Mutational analysis of a minibinder against a Planctomycetaceae DUF2760 domain-containing protein

Target sequence: MIHLGTAFRAFFGTLFNDQKAALVEEALGGKNVAASLPAPTARETSVPQATPPARSPVVEPSQNPAVTFLSMLQREARFVDFLQEDLGGFDDAQIGAVARDIHRDCRTVVKRVFALERVESREEGSRVTIDATQARLWKVTGKVEGGPPFTGAIVHSGWRATRCELPQYAGSVETALLIAPAELEV

Starting binder sequence: DERRPGESIEEYVRRRKRALHKAGDPMPDLILRNAEIEELLAKARREGWGDAEVLRRFEEIVARYEARR

This is the structural model for those sequences.
């Protein structure tokens, strides 16, 4: 019973190191929008030479990947809302019901962004020998004497990202830390 | 949102529940509503309710939580 809540907190706690807010935005950004387009254009379209091809470096606004990832988890799974909620007023069944939905949605985001695979495909508990190259992806514990190769039991299979595909930030400097916008219904 | 061809009533209700998850509802209401919906489905299975009864009860739950907004 109490193990579900403890395991849930531990699992999500390991997904985050540092967090900064960012606006959840589509690639379109919403700003380059109809509000600035008052005039109907004539059917005649001319291509004005409005901008010379100046080659100054233009640094586009960016968002820290950690903020982008947290924004995705909040938009698609309401992850931040869940983490910030005081769960003490709910029983385990109530928490479990919503946690299944959040787990599903978080899993979808993680699979899309990272396409995770195990570092080690052999069964946990099996004895293996790892060489110096392999050891770079391992945490070796116990009576560690000398360097690789190491022989021991697999304690955890580990996880490795096989991709890291985050959406491109299309917002502004002012919204680079916005995790999710406040919402007003009119 | 309409029920899809071949979709069971349980699949439809859970799909609707997940769509409501993305609404701007307060997290406490989402926790309580999800729990009510899953209890509804469990009771419907135990008691052998027809699709119409399941849908009617589901819509009553949804309406109650929308009224709290």
């Amino acid at each position: 019973m109490i193990h579900l809540g403890t395991a849930f907190r531990a699992f999500f706690g390991t997904l985050f190191n540092d967090q900064k807010a960012a606006l959840v935005e589509e690639a379109l950004g919403g700003k380059n929008v109809a509000a600035s387009l008052p005039a109907p254009t004539a059917r005649e379209t001319s291509v004005p030479q409005a901008t010379p091809p100046a080659r100054s470096p233009v640094v586009e606004p960016s968002q820290n990947p950690a903020v982008t990832f947290l924004s995705m988890l909040q938009r698609e799974a309401r992850f931040v809302d869940f983490l910030q909620e005081d769960l003490g007023g709910f029983d385990d069944a109530q928490i479990g019901a919503v946690a299944r939905d959040i787990h599903r949605d978080c899993r979808t985001v993680v699979k899309r962004v990272f396409a995770l695979e195990r570092v080690e495909s052999r069964e946990e508990g099996s004895r293996v020998t790892i060489d110096a190259t392999q050891a770079r992806l391992w945490k070796v514990t116990g009576k560690v004497e000398g360097g690789p190769p190491f022989t021991g039991a697999i304690v955890h299979s580990g996880w490795r990202a096989t991709r890291c595909e985050l959406p491109q930030y299309a917002g502004s400097v002012e919204t680079a830390l916005l995790i999710a916008p406040a919402e007003l219904e009119v | 949102d309409e029920r899809r061809p071949g979709e069971s009533i349980e699949e439809y209700v859970r799909r609707r529940k997940r769509a409501l998850h993305k609404a701007g509802d307060p997290m406490p209401d989402l926790i309580l509503r999800n729990a009510e919906i899953e209890e509804l489905l469990a009771k419907a299975r135990r008691e052998g309710w027809g699709d119409a009864e399941v849908l009617r009860r589901f819509e009553e739950i949804v309406a109650r939580y929308e009224a709290r907004r």

The 69-residue binder lay across a largely helical site, where target Phe82, Phe90, Val98 and Ile102 offered nonpolar surface among the charged Arg78, Glu85, Asp101 and Arg104. All structures and effects described here were computed from models of the interface, not measured. Each design was made from, and compared with, the best binder so far (the parent). All mutations were in the binder.

1. Arg46Glu reversed a helix 2 charge that had no stable contact with the target. The prediction: no change in binding. Glu46 also stayed clear of the interface, which probably explained the tolerance, and the parent was retained.

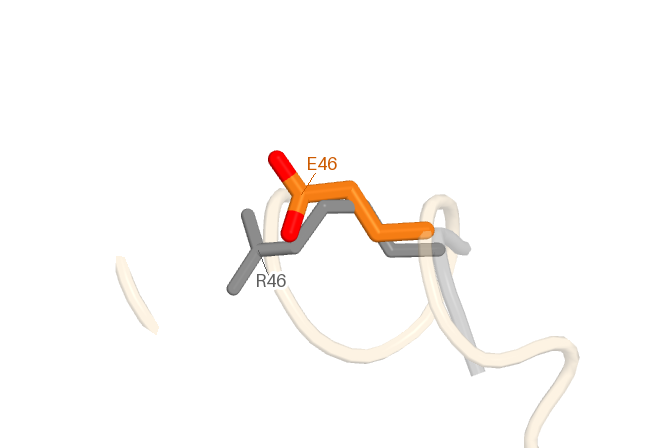
Arg46Glu, with the old side chain gray and the new orange; target residues, blue in other close-ups, are too distant to appear. Here and below, any dashes link polar atoms that lie close in one sampled model; some don't hold up in repeat predictions, and the text doesn't count them.

2. Arg18Ile/Arg69Met replaced one arginine lying against the like-charged target Arg104 and another grazing target Glu185. The variant was predicted to bind less strongly than the parent. Ile18 still met Arg104, while Met69 made no lasting contact. Removing an apparent repulsion thus brought no net benefit, perhaps because Arg18 also complemented the nearby target Asp101.

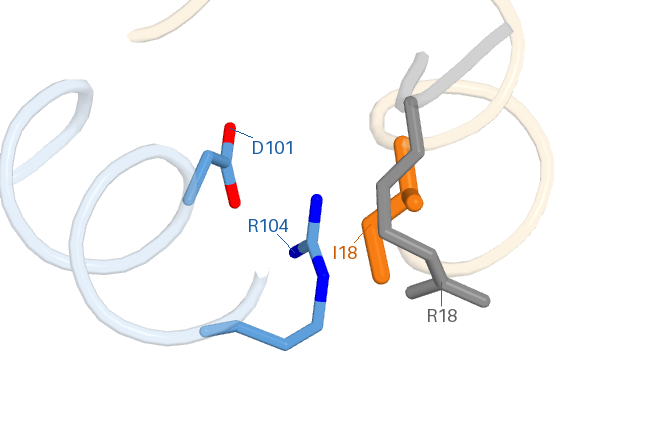
Arg18Ile beside target Asp101 and Arg104.

3. Arg18Lys/Asp25Ile/Leu30Pro/Glu38Met altered residues touching target Arg104, Arg78, Val98 and, marginally, Ala97, respectively. Put simply, the modelled binder held far less tightly. It could not be placed reliably on the target. Proline may have disrupted helix 2, although its effect was not isolated.

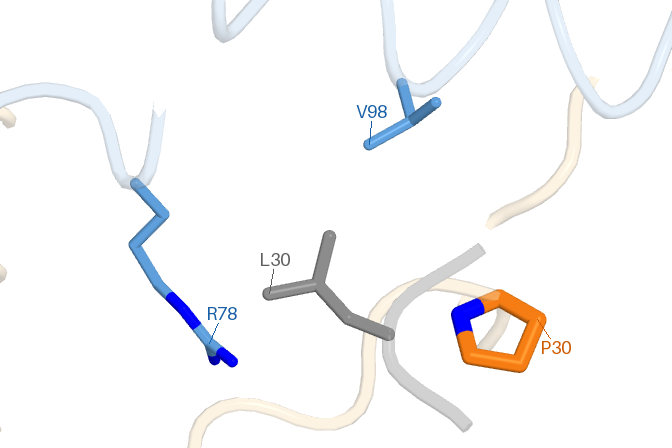
Leu30Pro, superimposed on the parent's pose, with target Arg78 and Val98.

4. Asp25Glu lengthened a loop residue whose backbone hydrogen-bonded to target Arg78. The computed result: essentially unchanged binding, so the parent stayed. The bond persisted, as expected of a main-chain interaction, although binder His21 lost its contacts with target Ala77 and Ile102.

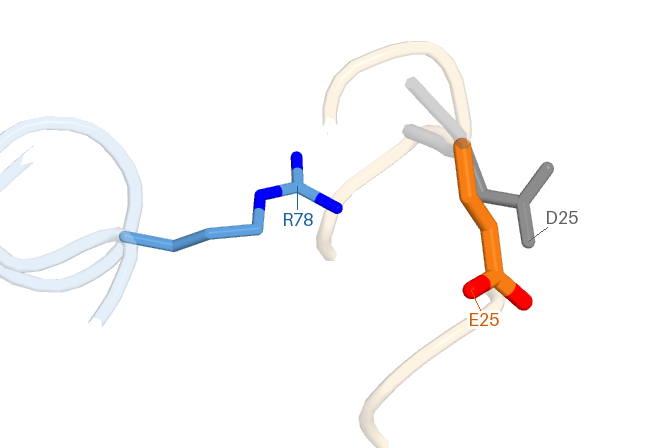
Asp25Glu beside target Arg78.

5. Leu30Gln put an amide in place of a leucine resting on target Val98. When binding was modelled, the variant was weaker than the parent. Gln30 kept that contact and added a hydrogen bond to target Arg78, which possibly failed to repay the cost of burying a polar group.

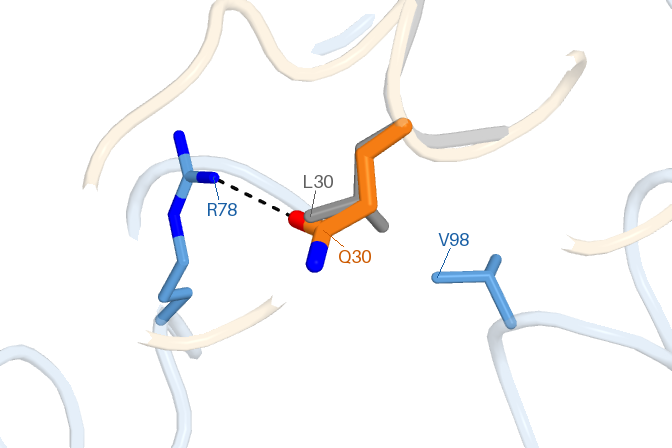
Leu30Gln with target Arg78 and Val98, the parent superimposed on the new pose.

6. Lys17His/Asn34Gln changed two partners of target Asp101, which had supplied a salt bridge and a hydrogen bond, respectively. In short, the pair loosened predicted binding. Gln34 kept the hydrogen bond and reached target Ala97, but His17 disengaged, the binder shifted, and its His21 lost target Ala77 and Ile102. The missing salt bridge was a plausible cause.

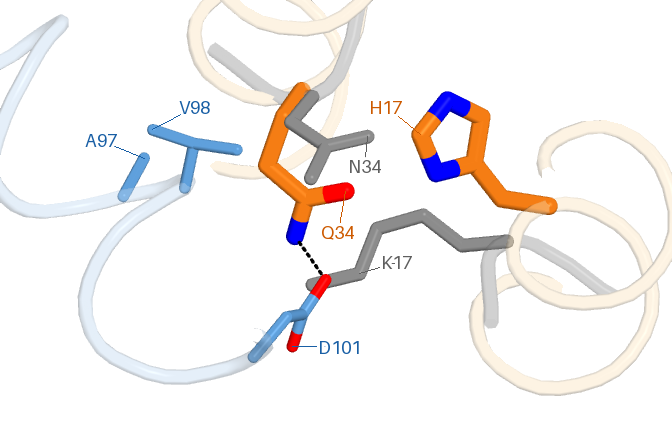
Lys17His/Asn34Gln near target Ala97, Val98 and Asp101.

7. His21Tyr/Asp25Phe/Leu30Ala/Asn34Ala replaced a histidine contacting target Ala77, Arg78 and Ile102, along with partners of target Arg78, Val98 and Asp101, respectively. The prediction: a better binder, which became the parent. Tyr21 kept the histidine's hydrogen bonds and added packing against Ala77 and Val98. Phe25 preserved the backbone bond, Ala30 made only light contact, and Ala34 settled on target Ala97. Binder Lys17 and Glu38 also engaged Ala97, and binder Arg18 met Asp101. Smaller helix 2 side chains may have allowed closer seating, but no single mutation could be credited.

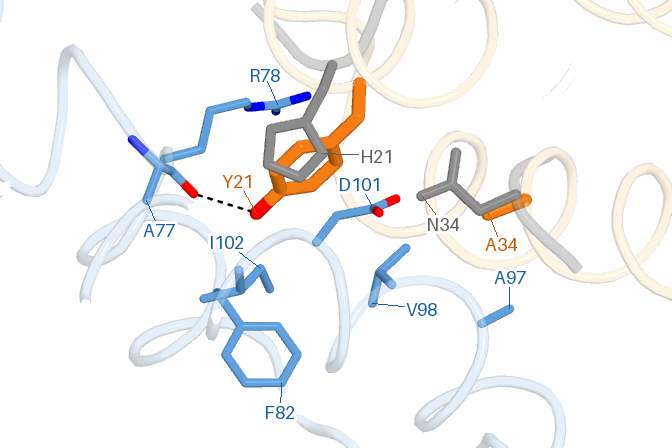
His21Tyr/Asn34Ala among target Ala77, Arg78, Ala97, Val98, Asp101 and Ile102.

8. Ala23Gln/Ala30Ser/Ile31Met/Glu66Lys changed two lightly contacting alanines, an isoleucine seated on target Phe90, Gln94 and Val98, and a glutamate outside the interface. The variant was computed to bind less strongly than its parent. Gln23 and Ser30 hydrogen-bonded to target Arg78, while Met31 exchanged Gln94 for target Leu87 and Ile95 as the binder moved. As in design 5, polarity at position 30 may have been costly.

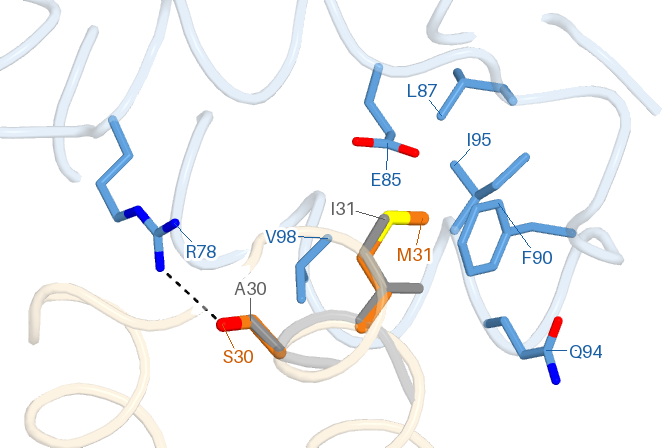
Ala30Ser/Ile31Met with target Arg78, Leu87, Phe90, Gln94, Ile95 and Val98.

9. Lys22His/Pro28Leu/Ala30Tyr/Arg69Phe replaced a proline lying against target Glu85 and three residues with glancing contacts, including Lys22 near target Glu76, Arg78 and Asp105. Put plainly, the binder was expected to stick far less tightly. No dependable binding geometry emerged. Tyrosine may have overfilled position 30, but the other mutations could also have contributed.

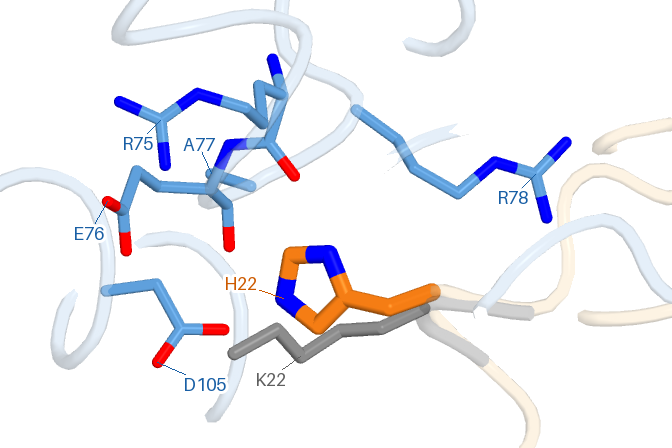
Lys22His, overlaid on the parent's pose, near target Glu76, Arg78 and Asp105.

10. Trp49Leu shrank a loop residue that made no persistent target contact. The modelled outcome: about the same binding. Leu49 likewise remained outside the interface and was not carried forward.

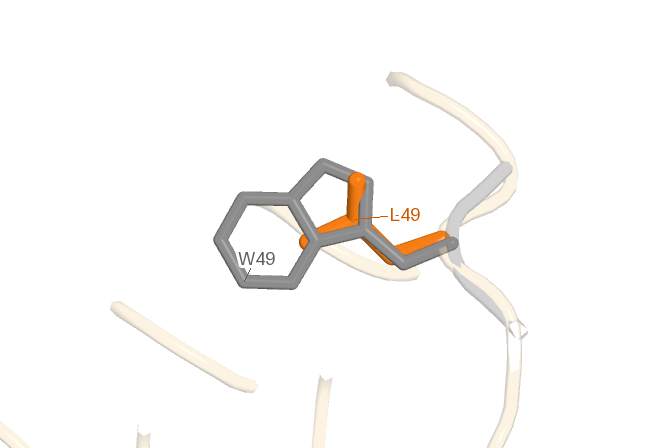
Trp49Leu, with no target residue near enough to draw.

11. Tyr21His/Ala34Met reverted the tyrosine spanning target Ala77, Arg78, Val98 and Ile102 and enlarged the alanine on target Ala97. Predicted binding was weaker for this variant than for the parent. His21 lost Ala77, although Met34 added Val98 and binder Lys22 formed a salt bridge with target Asp105. Either the lost contact or the added bulk could have been responsible.

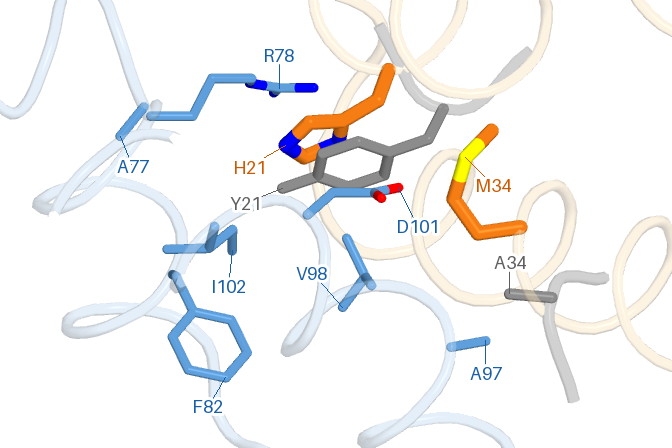
Tyr21His/Ala34Met among target Ala77, Arg78, Ala97, Val98 and Ile102.

12. Ala23Tyr/Gly24Phe/Phe25Gln/Pro28Trp altered the loop beside target Arg78 and the proline against target Glu85. Simply stated, predicted binding became much looser. The model gave no trustworthy placement from which to read contacts. Three new aromatic residues, one replacing a flexible glycine, may have distorted or crowded the turn.

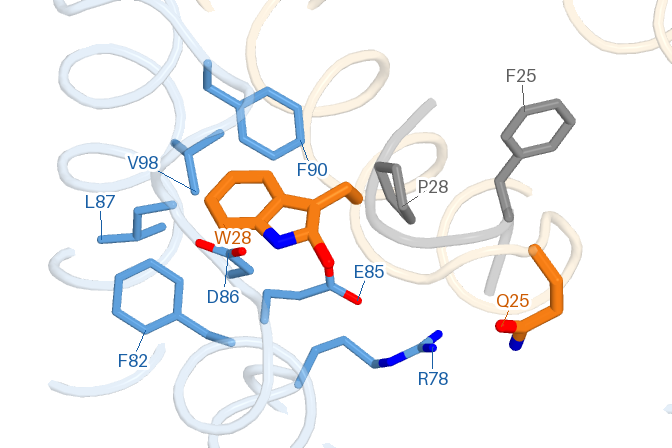
Phe25Gln/Pro28Trp near target Arg78, Phe82, Glu85 and Phe90.

13. Tyr21Asn/Ala23Glu/Pro26Ser/Ala35Gly replaced the extensively packed tyrosine, loop residues brushing target Gly5 and Arg78, and an alanine on target Gln94. The prediction: no appreciable change in binding, leaving the parent in place. Asn21 kept only its backbone bond to Arg78, and the other new residues made faint contacts. A salt bridge from binder Lys22 to target Asp105 may have offset the lost packing, though it had not rescued design 11.

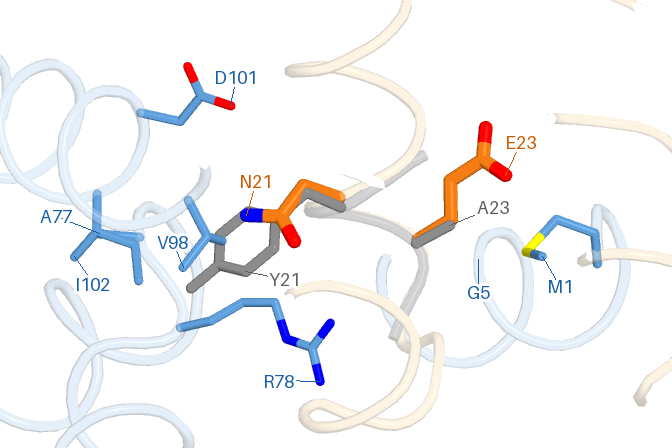
Tyr21Asn/Ala23Glu with target Gly5, Ala77, Arg78, Val98 and Ile102.

14. Pro28Arg replaced the proline resting against target Glu85, early in helix 2. The variant was predicted to bind more strongly than the parent and succeeded it. Arg28 only skimmed target Glu85 and Phe90, while binder Tyr21 traded its hydrogen bond to target Ala77 for one to target Asp105 and gained packing against target Asp101. Charge complementarity or this rearrangement may have helped.

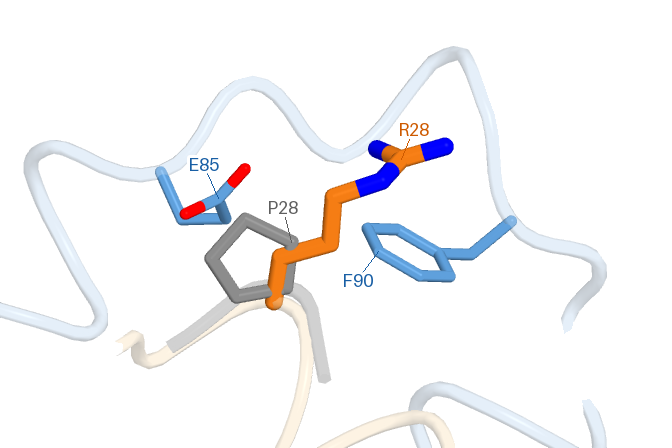
Pro28Arg beside target Glu85 and Phe90.

15. Leu32Arg introduced a charge where leucine had covered target Phe90. In brief, the modelled binder held less tightly. Arg32 scarcely reached target Phe90 and Gln94, and binder Tyr21 reverted to its earlier contacts. A new salt bridge between binder Arg28 and target Glu85 apparently could not replace the lost hydrophobic packing.

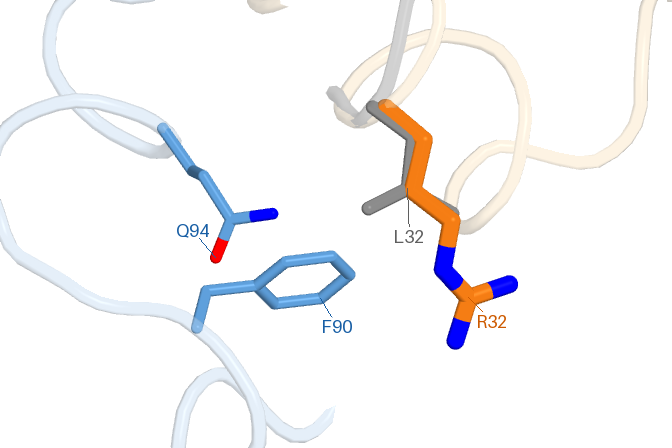
Leu32Arg beside target Phe90 and Gln94.

16. Pro26Ser/Arg33Met changed a loop proline grazing target Arg78 and a helix 2 arginine with no consistent target partner. The computed result: a better binder, which was kept. Neither position gained contacts, but binder Tyr21 recovered its bond to target Ala77, and binder Lys22 engaged the target Glu76 backbone and Arg78. The benefit was presumably indirect and could not be assigned to either mutation.

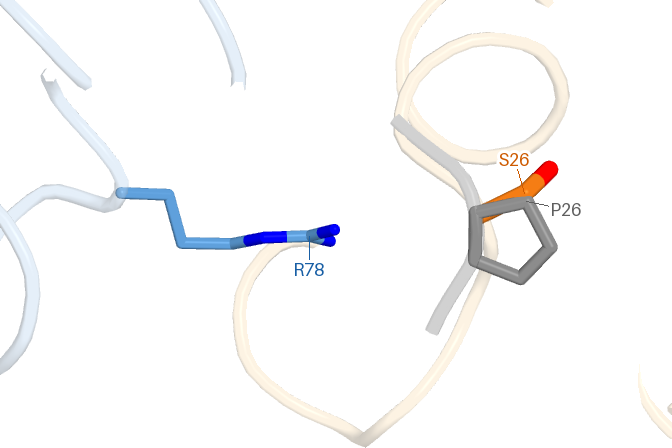
Pro26Ser beside target Arg78.

Design 16 was the best overall and was predicted to bind far better than the starting binder. It carried His21Tyr/Asp25Phe/Pro26Ser/Pro28Arg/Leu30Ala/Arg33Met/Asn34Ala.

Final binder sequence: DERRPGESIEEYVRRRKRALYKAGFSMRDAILMAAEIEELLAKARREGWGDAEVLRRFEEIVARYEARR

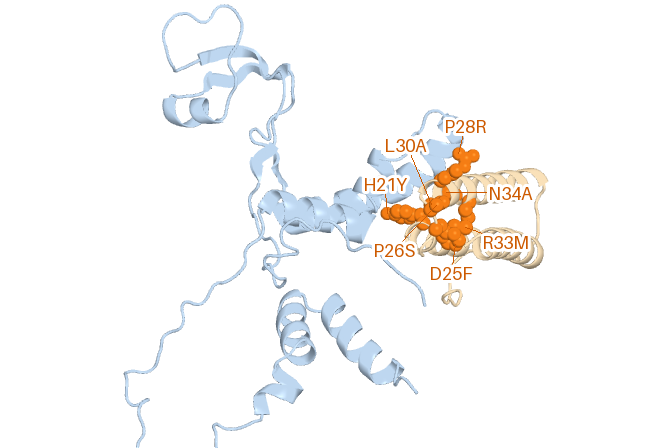
The final complex, with the target pale blue, the binder pale orange and mutated side chains as orange spheres.

The predictions favored a nonpolar face on binder helix 2, with Met27, Ile31 and Leu32 covering target Phe82, Phe90 and Val98, and small alanines at positions 30 and 34 near target Val98 and Ala97. Around this face they favored basic binder residues: Lys17 and Arg18 by target Asp101, Lys22 by target Asp105, and Arg28 near target Glu85 and Phe90. Binder Tyr21 combined packing with hydrogen bonds, although asparagine was tolerated in one combination. Target Arg78 was held by the binder backbone at positions 21 and 25, an interaction compatible with several side chains.

The predictions disfavored glutamine at binder position 30 and arginine at 32, even though new polar bonds appeared in both cases. On the weaker evidence of combined mutations, they also argued against removing Lys17, placing serine, proline or tyrosine at 30, enlarging residue 34, or crowding positions 23, 24 and 28 with bulky hydrophobic side chains.